# Shaping a minibinder against a Paenibacillus DUF4375 protein

The target is a DUF4375 domain-containing protein from Paenibacillus. Its site is mostly helical, mixing hydrophobic residues such as Ile67, Trp76 and Val153 with charged ones such as Arg36, Asp64 and Glu72.

Target sequence: MLITWHHHDSALLDLNDNQLVQACFQPLIEAFKELRVANGDEAAFYEELTSGQQALFMFRVYFDHAIVSREELYWWSAYFYAQPRKWTALKQGIEYFDAKDTLRILTNIESLLTTKAYPRHLDSFTMTMKDLEQDSSLMTAFDDFYAEFQQSVASAIRHAAQHIRSNQNEFVQATSN

The 71-residue minibinder meets it with two helices and a short C-terminal tail.

Starting binder: MSEDLSDEEEVEEYIEEMKEARKKFKKKMKKKLRKELKKELPELGIELSPEELEDYIDIAIQPLKPYYALF

This is the structural model for those sequences.
Amino acid sequence: MLITWHHHDSALLDLNDNQLVQACFQPLIEAFKELRVANGDEAAFYEELTSGQQALFMFRVYFDHAIVSREELYWWSAYFYAQPRKWTALKQGIEYFDAKDTLRILTNIESLLTTKAYPRHLDSFTMTMKDLEQDSSLMTAFDDFYAEFQQSVASAIRHAAQHIRSNQNEFVQATSN
Amino acid sequence: MSEDLSDEEEVEEYIEEMKEARKKFKKKMKKKLRKELKKELPELGIELSPEELEDYIDIAIQPLKPYYALF
């Protein structure tokens, strides 16, 4: 269900890119957290979102963790990669917002994880944030990925905001109903 | 009016916000785990010094730290 943002008119026009993305994301993540506390059906929640909200949800749930550190980028990428549907949904969300630099970085991460035969099932998933300390080639790769990822964030947020402004019916419900 | 933030400043604010959220979550989880251990350990006949208790808490939350970050 789309949570409406009351129109005091043109509040969207007053928000910068990051504020707009956050304003559209906040109701989604709040509803999701309530669902988890209630042990609700997370797949059904996701399926009931609009295509735009699905993209925004995947974008922010990944970025909010991955941006924290090189180790978080590594671990969360491997964790989503171990869930093929979730990894696919992430890439689709990045494509939805036309965040080309971010998609390139995710594709390069995917290639590395595939080459190293990383798990595609949570049952086999044993990765930790300490893995980088124990594999210098992996650490070097994620140093580079993280630097690129940090540089891509502003553009990704800008593209998401531009898309939201152009497709408001996917993210904000009109109050007349 | 929130103009004048450069792209770099917006990213830095976003990064700091995420780091602070993770710090607050970790603190909350440690507090909850400490409370449960103080209640459960005496029932098992186990006594830990304050230092031993903190060491145990730090070890016990390590394996699931990333899972806690889902807020």

All structures and binding outcomes here come from computation, not experiment. Each mutant is made from, and compared with, the best design so far.

## The first helix and the C-terminal end

Y14Q is predicted to be damaging. In the binder's first helix, Tyr14 lies against target Phe63, Ile67 and Val153, and hydrogen-bonds to Asp64 and the nearby backbone. With glutamine, no reliable complex is modelled, suggesting that a flexible amide cannot replace the broad ring and its hydroxyl.

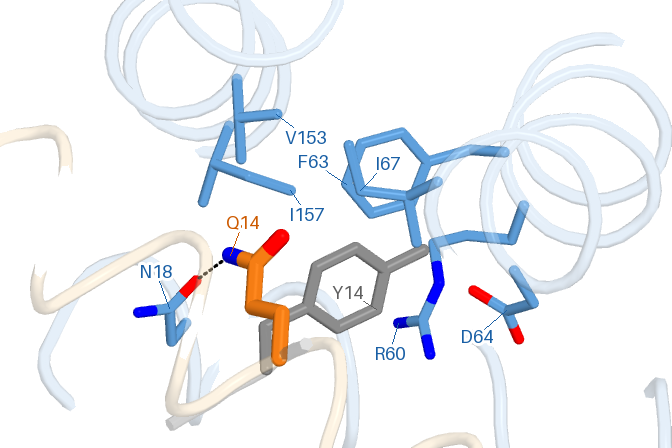
Y14Q near target Phe63, Asp64 and Ile67, with the old side chain gray, the new one orange and target residues blue. Dashes in these pictures mark polar contacts in a single prediction; only those that persist from model to model count as bonds in the text.

E10A/Y14A/I15W is expected to hurt, and its placement is uncertain. Binder Glu10 only grazes target Asn16 and Asn18, while Ile15 rests on target Ile67. Losing the tyrosine could be enough, though a bulky tryptophan may also crowd the interface.

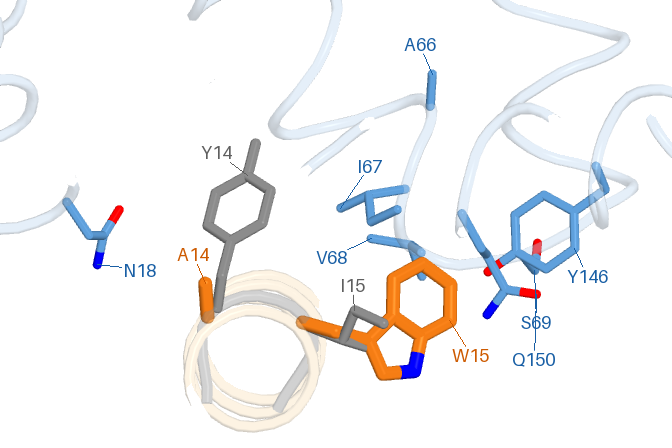
Y14A/I15W overlaid on the earlier pose, near target Ile67 and Val68.

L70G/F71A is predicted to be tolerated, without a gain, so it is not kept. In the binder's tail, Leu70 contacts target Arg36 and Trp76, and Phe71 contacts Lys33 and His65. Their small replacements just brush target Ile29 as the binder shifts, so the large side chains seem dispensable here.

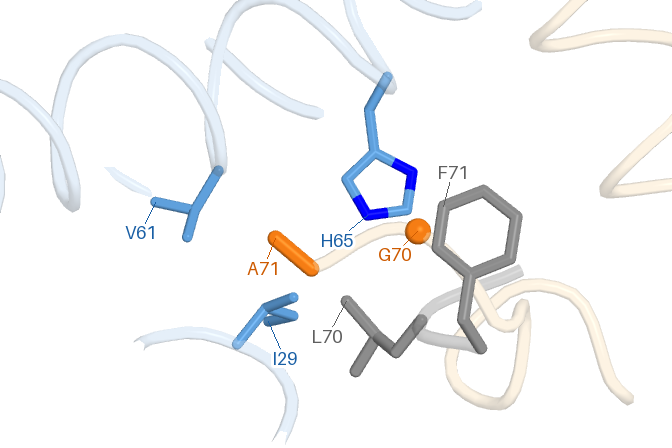
L70G/F71A near target Ile29, Val61 and His65, with the old binder overlaid on the new pose.

With M18Y/Y67I, predicted binding is weaker. Binder Met18 sits against target Asp64 and Ile67, whereas Tyr67, in the second helix, has no consistent partner. The mutant finds no convincing pose. A rigid ring may fit poorly in the methionine's place, but the changes cannot be separated.

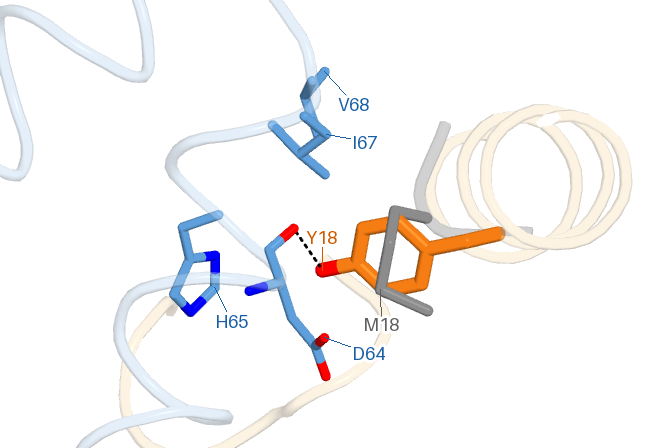
M18Y beside target Asp64, His65, Ile67 and Val68.

Y14F/Y67K/L70A is expected to reduce affinity, again leaving no dependable pose. Phenylalanine keeps the ring of binder Tyr14 but lacks the hydroxyl available to target Asp64. That is a plausible cause, although Tyr67 and the tail's Leu70 change too.

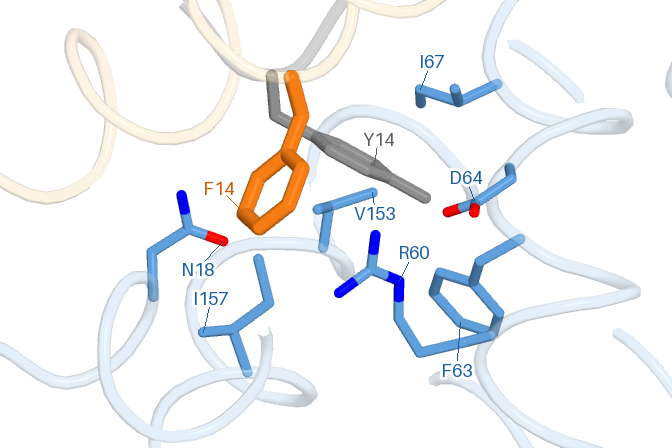
Y14F overlaid on the earlier pose, near target Phe63, Asp64 and Val153.

## The second helix and the residues across from it

Q62N/Y67W/A69L is predicted to be advantageous and becomes the best design so far. Binder Leu69 leans on target His65, replacing the alanine's backbone hydrogen bond there and its contact with Trp76. The new Trp67 grazes target Arg36, and position 62 loses a faint contact with Lys130. Added hydrophobic surface may help, but the pose also moves, and no single change can take the credit.

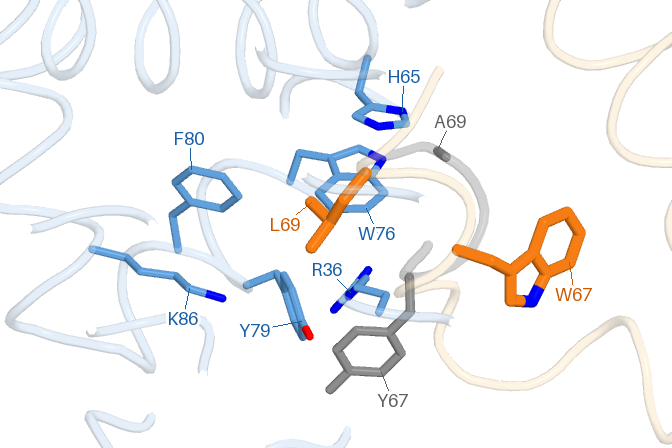
A69L and Y67W near target Arg36, His65 and Trp76, with the old binder overlaid on the new pose.

M18E is expected to hurt badly, and the modelled complex becomes unreliable. Glutamate puts a negative charge where binder Met18 meets target Asp64 and Ile67. Repulsion from the aspartate and the cost of burying a charge are likely reasons.

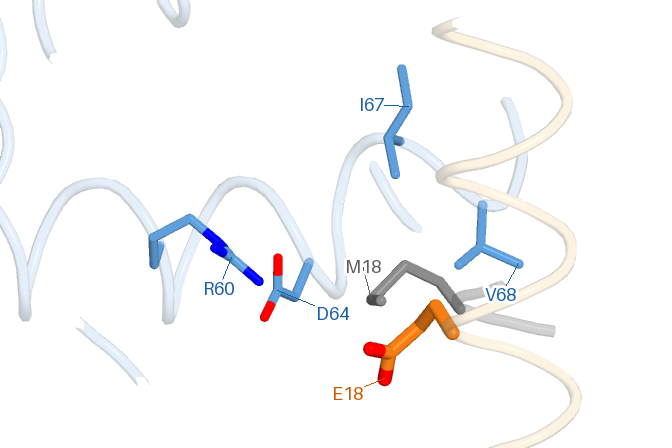
M18E near target Arg60, Asp64 and Ile67.

L70G alone is expected to enhance affinity and is carried forward. Binder Leu70 now lies on target Lys33 and Arg36, whereas glycine scarcely reaches Lys33. Elsewhere, binder Glu10 gains a hydrogen bond to target Asn18, and Pro66 settles on Trp75. A smaller, more flexible tail may let the helices seat better.

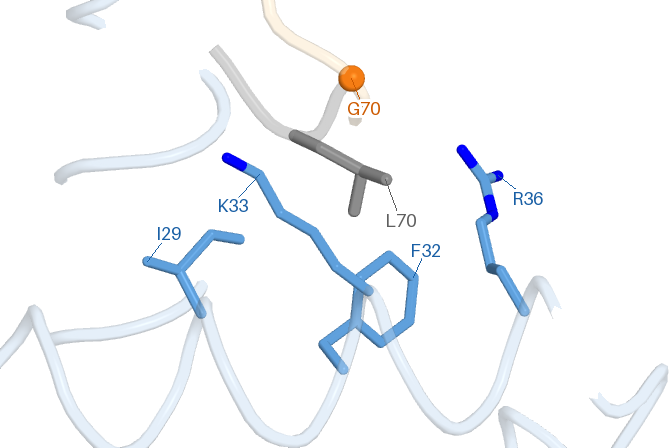
L70G near target Phe32, Lys33 and Arg36.

Predicted binding is stronger with R22S/P66A, and both changes are kept. In the first helix, Ser22 retains the arginine's contact with target Val68 but gives up its salt bridge to Glu72. In the second, Pro66 rests on target Trp75 and Trp76; after a shift in pose, Ala66 rests on Trp76 and Tyr79, with a backbone hydrogen bond to Arg36. Removing proline may relax the helix, though neither change is tested alone.

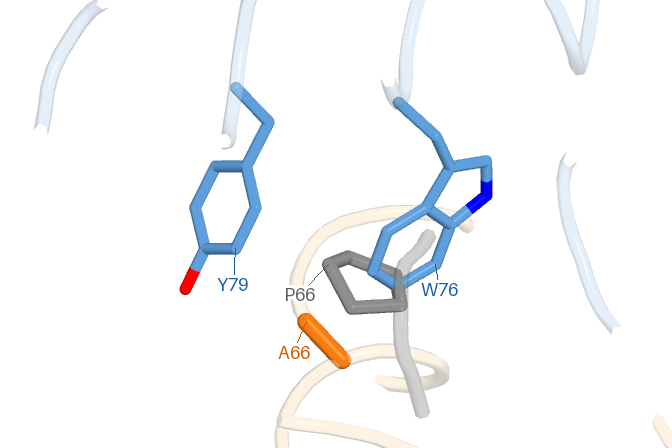
P66A beside target Trp76 and Tyr79, with the old binder overlaid on the new pose.

## Around target Val68 and the tail

M18Q is predicted to be tolerated but brings no advance, so methionine stays. Binder Gln18 lies against target Asp64 and Ile67 just as Met18 does. Since glutamine and glutamate are nearly the same shape, the earlier penalty probably comes from charge.

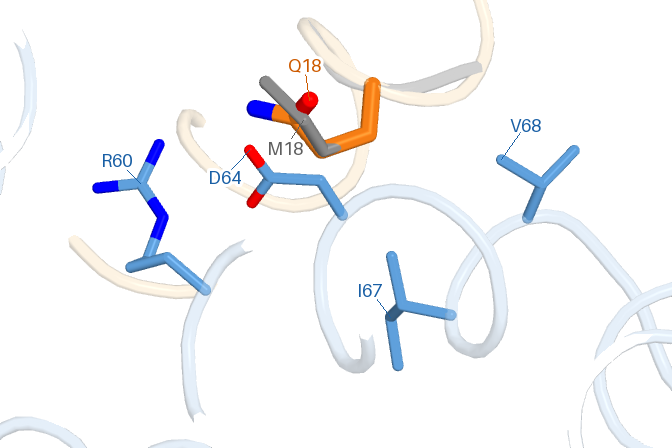
M18Q near target Asp64, Ile67 and Val68.

S22V/F71M is predicted to be severely damaging. Valine keeps binder Ser22's contact with target Val68. Binder Phe71, however, has by now settled among target Phe32, Phe57, Met58, Val61, Phe80 and Lys86, and methionine reaches only Val61 and His65. Binder Asn62 also loses target Glu72 and Met129, and Ala66 loses Tyr79. The second helix appears to be unseated, but either change could be responsible.

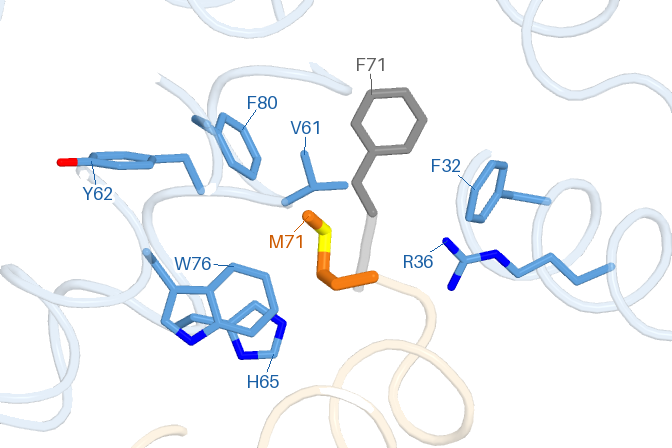
F71M among target Phe32, Val61, His65 and Phe80.

E3K/M18Q/K19Q leaves predicted binding essentially unchanged and is set aside. Binder position 3 stays clear of the target, and Gln18 keeps the methionine's partners. Gln19 touches target Val68 as the lysine does and adds a hydrogen bond to its backbone, with no evident net benefit.

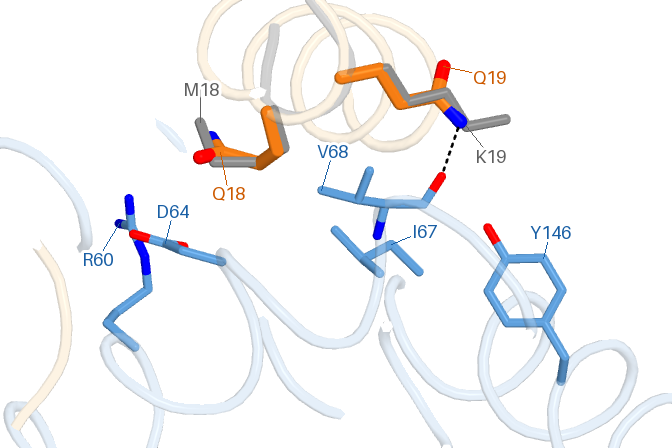
M18Q and K19Q near target Asp64, Ile67 and Val68.

## The edges and center of the site

E10D/N62Q/F71A is expected to help and becomes the best design so far. Binder Glu10 contacts target Asn16 and Asn18 but lies near the like-charged Asp17; the shorter Asp10 hydrogen-bonds to Asn16 without that close approach. Binder Gln62 keeps the asparagine's partners. Ala71 gives up the phenylalanine's hydrophobic cluster, touching target Trp76 and hydrogen-bonding through its backbone to Lys86. Filling that cluster therefore seems unnecessary.

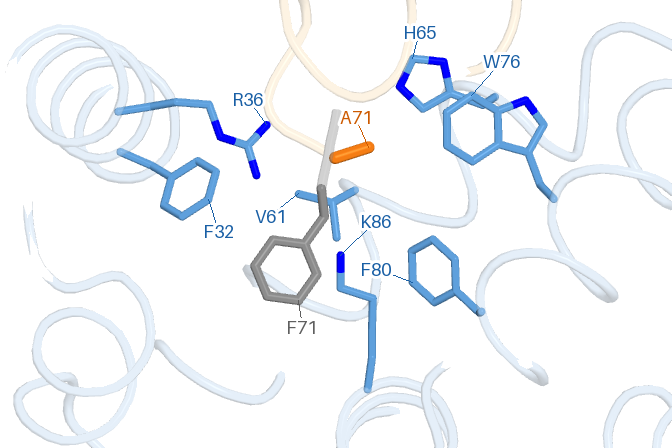
F71A near target Phe32, Trp76, Phe80 and Lys86.

Q62N, reversing just one of those changes, is expected to reduce affinity. Either amide on the binder hydrogen-bonds to target Glu72 and lies against Trp75 and Met129, so the contacts do not explain the difference. Glutamine may reach more comfortably or suit the helix better, and the earlier mutant that introduced Asn62 may have gained despite it.

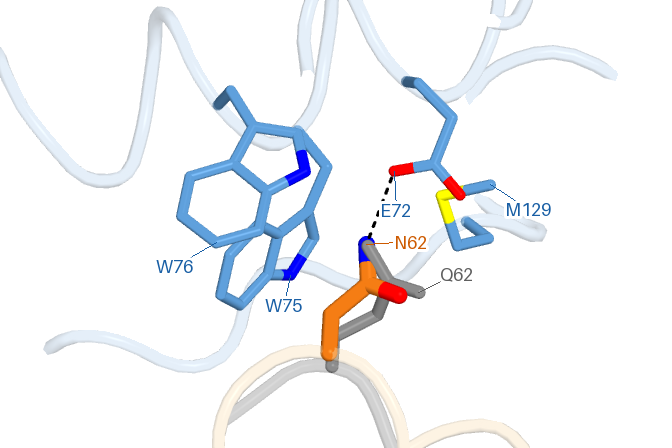
Q62N beside target Glu72, Trp75 and Met129.

With Y14V/M18Y/A66E, predicted binding is far weaker, and no credible pose emerges. Valine cannot reproduce binder Tyr14's hydrogen bonds to target Asp64, and has less reach toward Val153 and Ile157. Tyr18 adds bulk by target Ile67, while Glu66 brings charge to the rings of target Trp76 and Tyr79. Any of these could contribute.

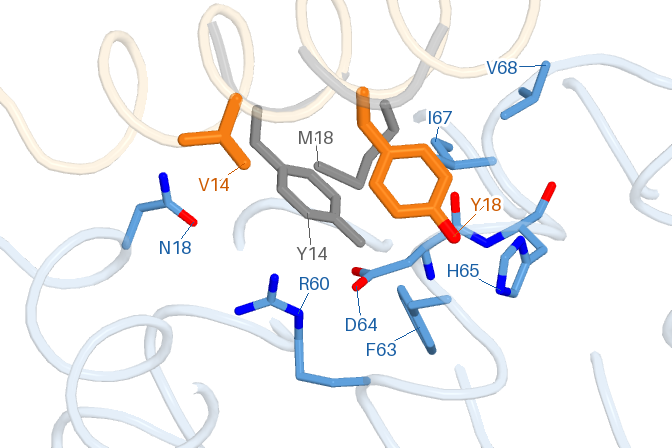
M18Y and Y14V overlaid on the earlier pose, near target Phe63, Asp64 and Ile67.

## What the target wants

The best design overall carries E10D/R22S/P66A/Y67W/A69L/L70G/F71A, with Gln62 restored. Its predicted binding is far stronger than the starting design's, and its interface is modelled with confidence.

Final binder: MSEDLSDEEDVEEYIEEMKEASKKFKKKMKKKLRKELKKELPELGIELSPEELEDYIDIAIQPLKAWYLGA

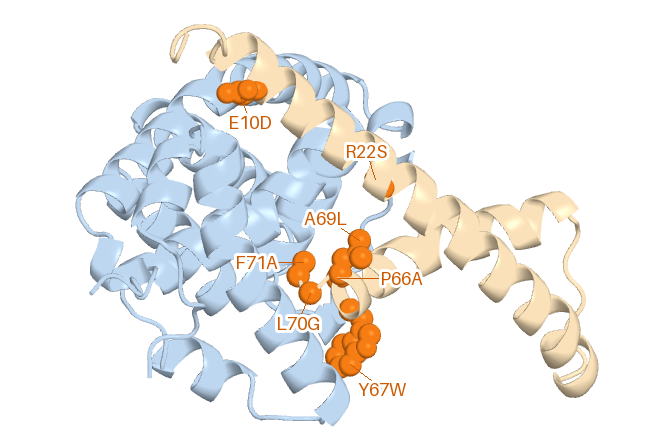
The final complex, with the target pale blue, the binder pale orange and side chains that differ from the start as orange spheres.

On the binder's first helix, the predictions favor Tyr14, offering a hydroxyl to target Asp64 and a ring to Val153 and Ile157. Binder Val11 and Ile15 add hydrophobic contact alongside it. Position 18 suits a flexible, uncharged side chain, either methionine or glutamine.

On the second helix, they favor glutamine over asparagine at position 62, facing target Glu72 and Trp75. Binder Ala66 against target Trp76 and Tyr79, Trp67 against Arg36, and Leu69 against His65 are supported only in combinations, as are Asp10 and Ser22 on the first helix. In the final model, binder Lys26 and Lys65 form salt bridges with target Glu72, and Asp55 with Lys130, though none is tested. The tail does well with small residues, Gly70 and Ala71.

The predictions argue against replacing binder Tyr14 or putting a negative charge at position 18. More tentatively, they also disfavor tyrosine at 18 and the pairing of Val22 with Met71.